Q: The target is a cyclophilin TM1367-like domain-containing protein from Nitrososphaerota, or one domain of it: MRKAVSLEFSELHEKVIIELDDSQSPKTVRAIINNLPIKVTVNRWGDELYTDETPVKAGEENAKSVVSLLDVAYWPEGSALCFFYGLTPISKQGKILPYSPVNIIGRIMSKPTANIQEFLKSVEKTHVSNKVPVTLSQL

The starting binder is an antibody Fv: VH: EVKLEESGGGLVQPGGSMKLSCVASRFNFPNHWMNWVRQSPEKGLEWVAQIKSRAKDYATHYAESVKGRFTISRDDSKSSVYLQMNNLRAEDTGIYYCTGGHFFNWGQGTLVTVSA VL: DIVMTQAAPSVPVTPGESVSISCRSSKSLLSSSGDNLLYWFLQRPGQSPQLLIYRASNQFSGVPDRFSGSGSGTAFTLRISRVEAEDVGVYYCMQDIQPPYTFGAGTKLELK

The two are predicted to dock like this:
Amino acid sequence: MRKAVSLEFSELHEKVIIELDDSQSPKTVRAIINNLPIKVTVNRWGDELYTDETPVKAGEENAKSVVSLLDVAYWPEGSALCFFYGLTPISKQGKILPYSPVNIIGRIMSKPTANIQEFLKSVEKTHVSNKVPVTLSQL
Amino acid sequence: EVKLEESGGGLVQPGGSMKLSCVASRFNFPNHWMNWVRQSPEKGLEWVAQIKSRAKDYATHYAESVKGRFTISRDDSKSSVYLQMNNLRAEDTGIYYCTGGHFFNWGQGTLVTVSA
Amino acid sequence: DIVMTQAAPSVPVTPGESVSISCRSSKSLLSSSGDNLLYWFLQRPGQSPQLLIYRASNQFSGVPDRFSGSGSGTAFTLRISRVEAEDVGVYYCMQDIQPPYTFGAGTKLELK
């Protein structure tokens, strides 16, 4: 099953389309859909964006310790959503390494209006004193 | 750039109590699990306790040698983790390190000496 | 508890040589995600342990390329090519697959 959802960065005036795909993590994807809309804040870690704790509760489900560019994942350790725009600080030899194993739940399907690095910098600048609010919702 | 700083060690008599603190900076502390690890010449490196994040209901785990005597806790608003140590024994003597949930970062350690 | 065994308590070495340090576990360290949850630390005199290798083979940030890890399941090796004077210290392996998390007794690297 594939389902399009939106990730809205209200303070940055950015909206990103994500395709949820249950092929690798069907229980996790169902739990995410059942909790929509999800309102949380996002942080930057290298070229990864990840949320604070969501209401989604799921264990490891076919979890991966190497991910692909533009993967969207659920991080069981932090109950968080992860968006991989590039290398994390612990990544090696061009492989994108999450902090700990993650469940692959889909892909980023649309580009932000700014280029990727400007987008990531805008998240980091907004984060200085407060977390960047985002909403994940059904289209 | 992650920094972990332990404090609260010192000399204590057998049967006594002591509370260790560790302050974290330069990372998103609330999402992270934390551990205490101790080191002595006799036992080497020995994991002592772990406390998980809020996402895991702050669940705790203890080494059998300290279970019932030590309590790990945290205060996310202060980016701090604590180890309350009660009924201390000579074999609890060692350097106590604060470290992250996957042991990437370690503090400098604080010495605990349990001696009459 | 998972027993971590480092059979050699010390390894003498001449600067410029390559050395290998072995670690064995009493149980497989292969996780369901396919990672070998084995870590290598160096403790230099008077310092806290520092991470060298995580998940059996990944160099941690800032660790020189001469340090590499290999192995899987229950048998692991840390290799140090072209040993330098600052590599002196005690090397520990550790498992992170289940609590209690356990360490080897250490292998001291000594210059001849």
């Amino acid at each position: 099953m594939r389902k399009a959802v939106s990730l809205e960065f209200s303070e940055l005036h950015e909206k990103v389309i994500i395709e949820l795909d249950d092929s690798q993590s069907p229980k996790t994807v169902r739990a995410i859909i059942n909790n929509l809309p999800i309102k949380v804040t996002v942080n930057r870690w290298g070229d990864e964006l990840y949320t604070d704790e969501t209401p989604v509760k799921a264990g490891e489900e076919n979890a991966k310790s190497v991910v692909s560019l533009l993967d969207v994942a659920y991080w069981p350790e932090g109950s968080a959503l992860c968006f991989f725009y590039g290398l994390t600080p612990i990544s090696k030899q061009g492989k994108i390494l999450p902090y700990s194993p993650v469940n692959i739940i889909g892909r980023i399907m649309s580009k932000p209006t700014a280029n990727i690095q400007e987008f990531l910098k805008s998240v980091e600048k907004t984060h200085v004193s407060n977390k960047v609010p985002v909403t994940l919702s059904q289209l | 750039e992650v920094k972990l700083e332990e404090s609260g060690g010192g000399l204590v008599q057998p049967g006594g109590s002591m509370k260790l603190s560790c302050v974290a900076s330069r990372f998103n502390f609330p999402n992270h699990w934390m551990n205490w690890v101790r080191q002595s010449p006799e036992k080497g490196l020995e994991w002592v306790a772990q406390i998980k994040s809020r996402a895991k209901d702050y669940a705790t785990h203890y080494a059998e040698s300290v279970k019932g005597r030590f309590t790990i806790s945290r205060d996310d608003s202060k980016s701090s983790v604590y180890l309350q140590m009660n009924n201390l024994r000579a074999e609890d003597t060692g350097i106590y390190y604060c470290t992250g949930g996957h042991f990437f970062n370690w503090g400098q350690g604080t010495l605990v000496t349990v001696s009459a | 508890d998972i027993v971590m065994t480092q059979a050699a308590p010390s390894v003498p070495v001449t600067p410029g040589e390559s050395v290998s340090i072995s670690c064995r576990s009493s149980k497989s360290l292969l996780s369901s995600s396919g990672d070998n949850l084995l870590y290598w630390f160096l403790q230099r005199p008077g310092q806290s342990p520092q991470l060298l290798i995580y998940r059996a083979s990944n160099q941690f940030s800032g660790v020189p390329d001469r340090f590499s890890g290999s192995g899987s399941g229950t048998a692991f090796t840390l290799r140090i090519s072209r040993v330098e004077a600052e590599d002196v210290g005690v090397y520990y392996c550790m498992q992170d697959i289940q609590p209690p998390y356990t360490f080897g007794a250490g292998t001291k690297l000594e210059l001849k």

Where do they meet?

A: The site spans the target's P76 to G78 helical turn, strand residues including Y50 and W75, and several loops. Heavy H32, H102 and F104 gather around target Y99, heavy W33 and H102 meet target E77, and heavy R54 forms a salt bridge with target E53. The light chain reaches target S65, I90, K92, L97, Y99 and P101.

Numbering is sequential along each chain, not by an antibody scheme. All structures and binding effects here are a prediction model's judgments, not measurements.

Q: What does the first step, heavy S53K, do?

A: Predicted affinity falls sharply. The serine only grazes target E77, and with lysine the binder cannot be placed reliably. A nearby acid might seem to invite a positive charge, but there may be no room for so long a side chain. The start remains the working design.

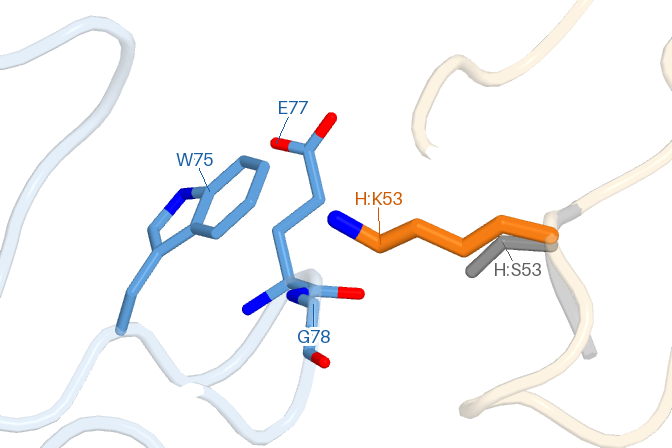
Heavy S53K is overlaid on the earlier pose, with the old side chain gray, the new one orange, and target W75, E77 and G78 blue. Only one of the repeated predictions is pictured each time, with dashes for its possible hydrogen bonds; the text counts only contacts that most of the models share.

Q: What about heavy N31S + H32M?

A: Computed binding goes up, and the pair enters the working design. In CDR-H1, serine rests against target W75 and methionine against target Y99, as their predecessors do, while heavy F104 loses touch with that tyrosine. These contacts don't explain the gain, and neither substitution can be credited alone.

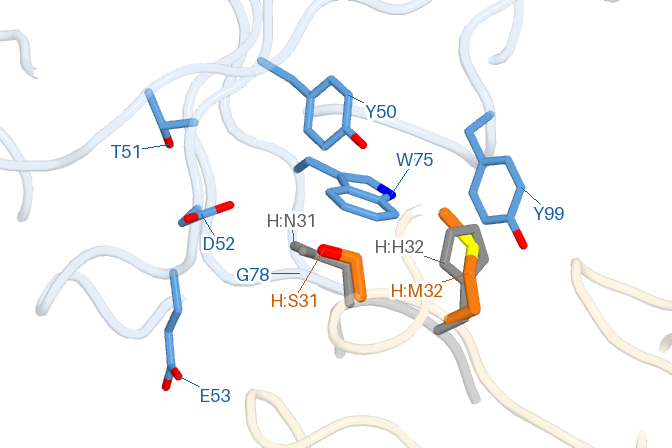
Heavy N31S + H32M is shown with target Y50, W75 and Y99.

Q: And heavy N28L, in the same loop?

A: It is predicted to be severely damaging, so asparagine stays. Its amide hydrogen-bonds to target Y50, which a leucine side chain cannot do, and the variant has no dependable placement. This suggests that the position needs a polar group.

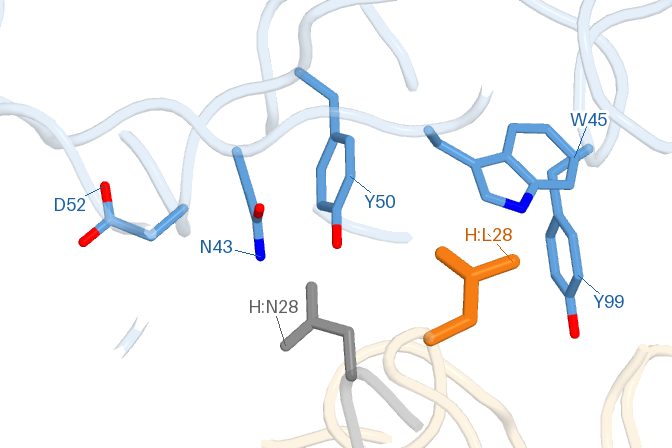
Heavy N28L appears beside target N43, W45 and Y50.

Q: How does heavy N28D + R54K + G101V fare?

A: Computed binding goes down steeply, and the set is dropped. The original residues respectively hydrogen-bond to target Y50, pair with target E53 and brush target Y99. Afterward, no convincing complex emerges. Valine might crowd CDR-H3 where glycine fits, but this step cannot separate the substitutions.

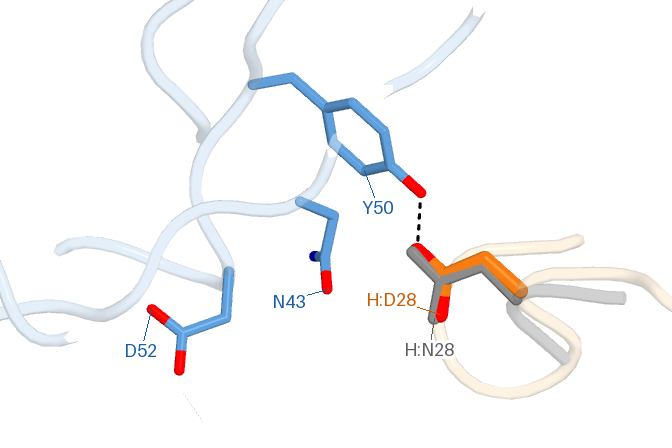
Heavy N28D is drawn with target N43, Y50 and D52.

Q: What happens with heavy H102N?

A: Predicted affinity falls a long way, so histidine is retained. From CDR-H3 it hydrogen-bonds to target E77 and lies against both that residue and target Y99. With asparagine, the binder's position becomes uncertain. An amide can donate hydrogen bonds too, but probably lacks the ring's reach and surface.

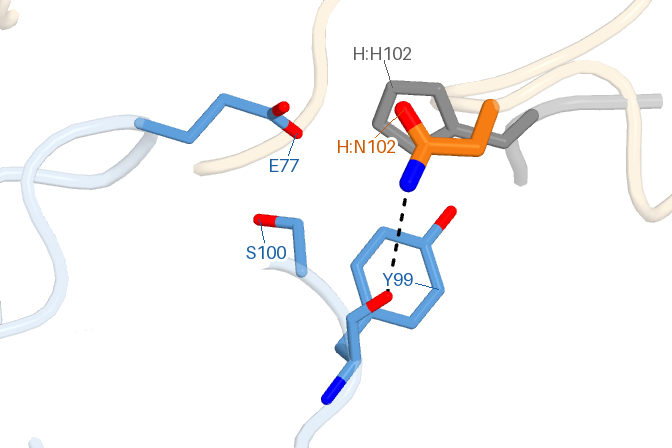
Heavy H102N is shown near target E77, Y99 and S100.

Q: And heavy M32R?

A: This is predicted to be advantageous and joins the working design. Arginine leans on target Y99 as methionine does, and heavy F104 regains its contact there. A positive group beside an aromatic ring can be favorable, which may contribute.

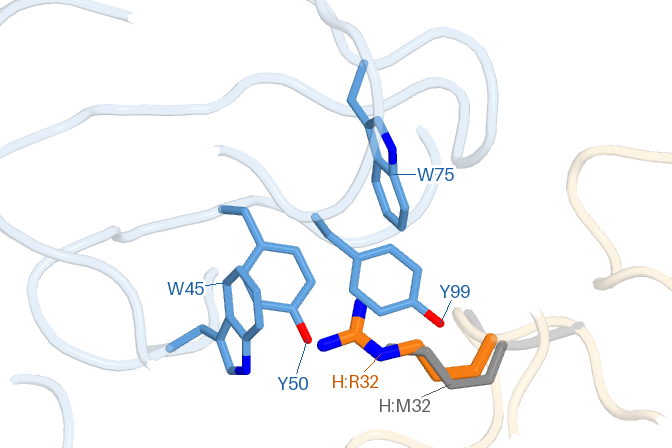
Heavy M32R appears with target Y50, W75 and Y99.

Q: What comes of heavy N28D + R32M + S53N?

A: Predicted affinity rises, and all three carry forward. Heavy D28 keeps the hydrogen bond to target Y50 and now also nestles against it. Heavy M32 stays on target Y99, and heavy N53 hydrogen-bonds to the backbone of target E77, a residue serine hardly reaches. Light N58 and Q59 pick up target K92, while heavy F104 leaves target Y99 and light Y54 leaves target L97.

Since arginine outperforms methionine in the previous step, the other substitutions plausibly supply the gain, though none is isolated. Aspartate at heavy 28 is evidently acceptable in this company.

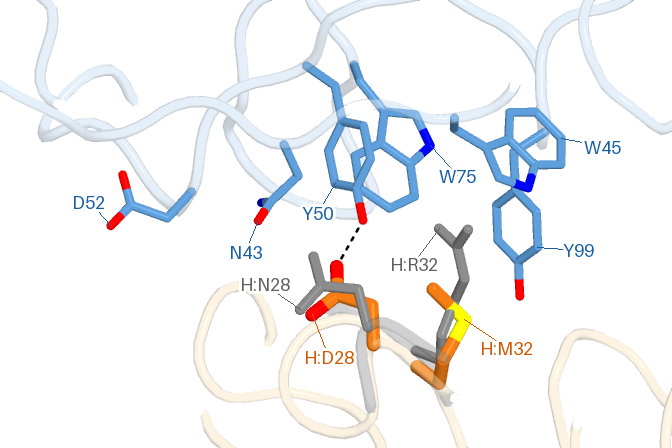
Heavy N28D + R32M is drawn among target Y50, W75 and Y99.

Q: What about heavy K56V + G101N?

A: Computed binding goes down sharply, and neither is kept. Beforehand, the lysine lies along target E77 and the glycine skims target Y99; the variant has no trustworthy pose. Both steps replacing heavy G101 fare badly, hinting at tight space or a need for flexibility, but each includes other changes.

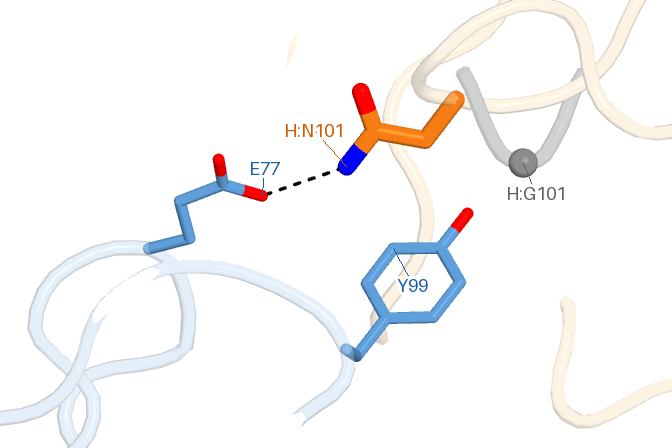
Heavy G101N is shown beside target E77 and Y99.

Q: And heavy D28F?

A: It is predicted to be very damaging, so aspartate stays. Phenylalanine touches target Y50 and Y99 but gives up the hydrogen bond to the former. Heavy M32 also loses target Y99, and light-chain contacts with target I90 and K92 thin out. As with leucine, hydrophobic surface seems a poor replacement for a polar partner.

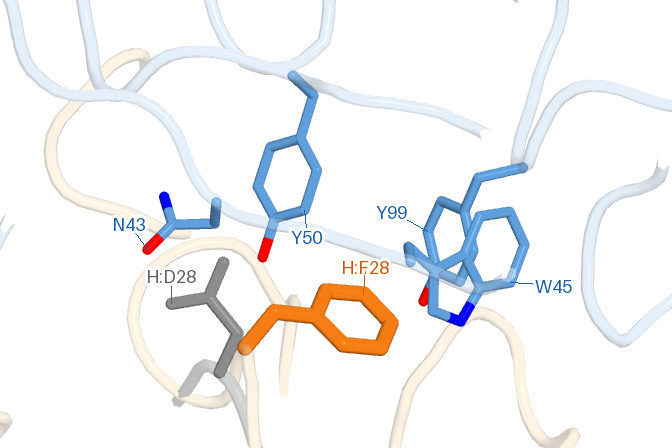
Heavy D28F appears with target W45, Y50 and Y99.

Q: How does heavy M32F + W33G turn out?

A: Predicted affinity falls steeply, and the working design stands. Phenylalanine keeps target Y99 and adds target W75, and heavy G101 and F104 also engage that tyrosine. Glycine, however, loses the tryptophan's contact with target E77. Removing the large ring may outweigh the additions, although the phenylalanine could share the blame.

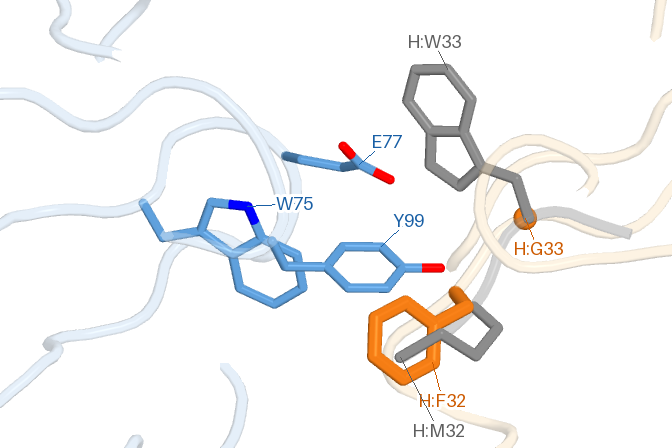
Heavy M32F + W33G is drawn with target W75, E77 and Y99.

Q: What does heavy A55S do?

A: Computed binding goes down, so alanine remains. Both side chains fit against target E53 and G78, and serine adds a hydrogen bond to the backbone of target E77. Perhaps stripping water from the hydroxyl costs more than that bond returns.

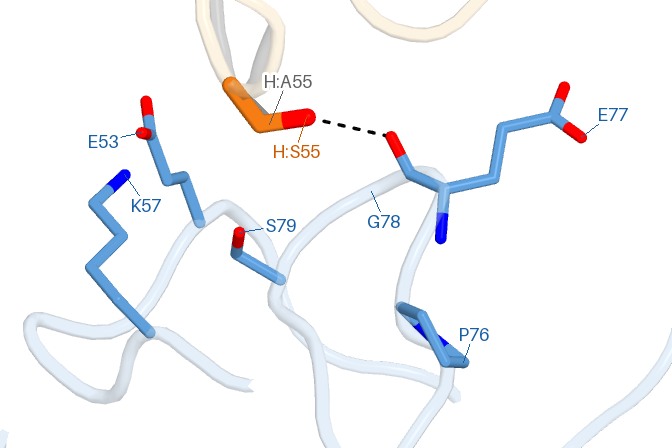
Heavy A55S is shown near target E53, E77 and G78.

Q: And light Q98E?

A: It is predicted to be tolerated, with no clear change, and is not adopted. Neither residue at this CDR-L3 position makes lasting contact with the target, which probably explains why the added charge matters little.

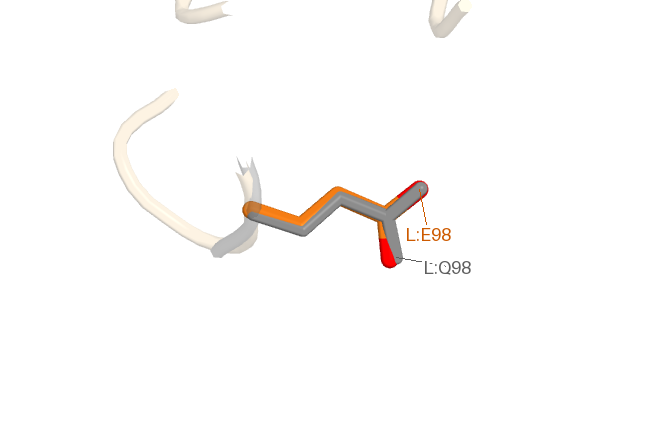
Light Q98E appears with no target residue close enough to draw.

Q: What about heavy R54K + A55S?

A: Predicted affinity falls sharply, and the pair is discarded. Arginine's salt bridge with target E53 dwindles to a glancing touch from lysine. Serine again bonds to the backbone of target E77, and the heavy G101 backbone bonds to target Y99. The loss exceeds that of heavy A55S alone, so lysine seems to add harm despite conserving the charge.

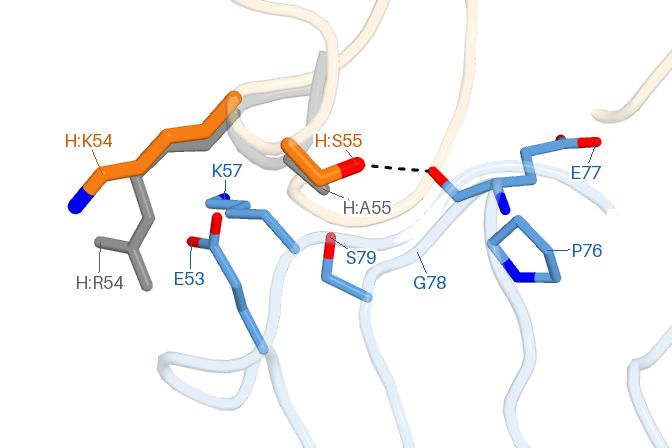
Heavy R54K + A55S is drawn with target E53, K57 and E77.

Q: And heavy R54S?

A: Computed binding is about level, and the working design keeps arginine. Serine replaces the salt bridge with a hydrogen bond to the same target E53. Taken with lysine, this suggests that a well-placed polar contact matters more here than positive charge.

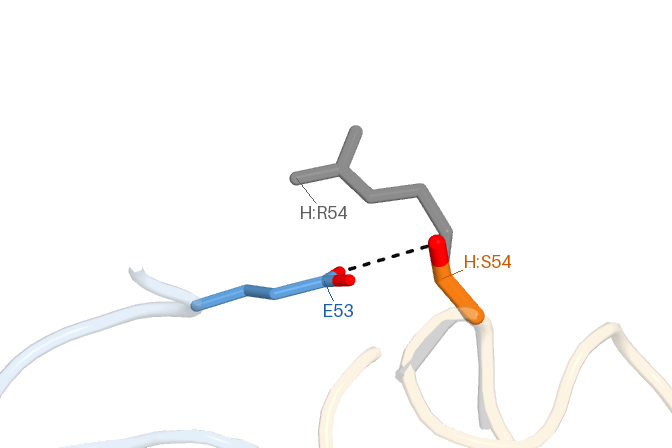
Heavy R54S is shown beside target E53.

Q: What happens with light Y54F?

A: Predicted affinity rises, and the substitution is kept. Without its hydroxyl, this framework residue loses a hydrogen bond to the backbone of target I90, but its ring stays against that residue and adds target L97. Light F60 now meets target I90, and heavy F104 and the heavy G101 backbone engage target Y99, while light N58 and the light Q59 backbone release target K92. A plain aromatic ring may settle better on this hydrophobic patch.

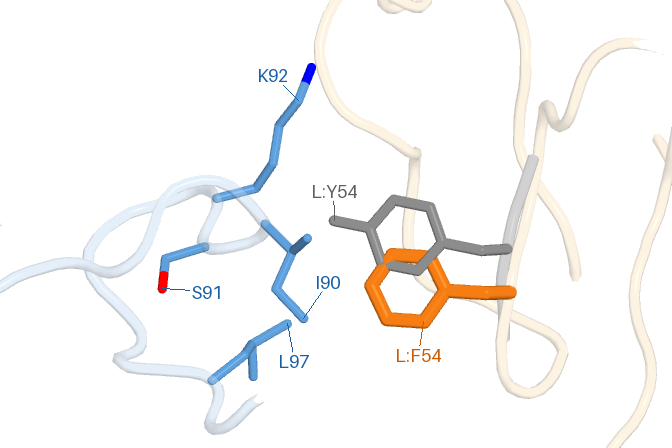
Light Y54F appears with target I90, K92 and L97.

Q: Which design is best overall?

A: The one carrying heavy N28D + N31S + H32M + S53N and light Y54F: VH: EVKLEESGGGLVQPGGSMKLSCVASRFDFPSMWMNWVRQSPEKGLEWVAQIKNRAKDYATHYAESVKGRFTISRDDSKSSVYLQMNNLRAEDTGIYYCTGGHFFNWGQGTLVTVSA VL: DIVMTQAAPSVPVTPGESVSISCRSSKSLLSSSGDNLLYWFLQRPGQSPQLLIFRASNQFSGVPDRFSGSGSGTAFTLRISRVEAEDVGVYYCMQDIQPPYTFGAGTKLELK

Its computed binding is far better than the start's, and its interface is modelled with confidence.

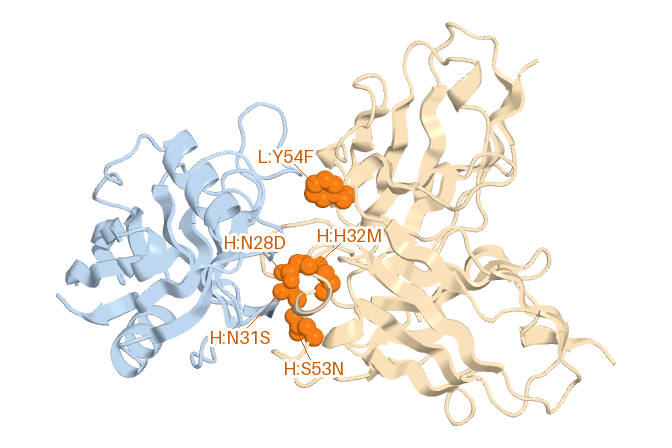
The whole final complex shows the target in pale blue, the binder in pale orange, and side chains that differ from the start as orange spheres.

Q: What does this target want from a binder?

A: Around target Y50, W75 and Y99, the predictions favor a hydrogen-bonding aspartate or asparagine at heavy 28 and a long, flexible methionine or arginine at heavy 32, accompanied by serine at heavy 31. Around target E77, they favor histidine at heavy 102 and, judging from combined substitutions, tryptophan at heavy 33 and asparagine at heavy 53. Near target E53, they prefer arginine or serine at heavy 54 and alanine at heavy 55. Target I90 and L97 are better served by phenylalanine than tyrosine at light 54.

They disfavor hydrophobic residues at heavy 28, lysine at heavy 53 and probably heavy 54, serine at heavy 55 and asparagine at heavy 102. Replacing heavy W33, K56 or G101 also looks risky, though that evidence comes only from combinations.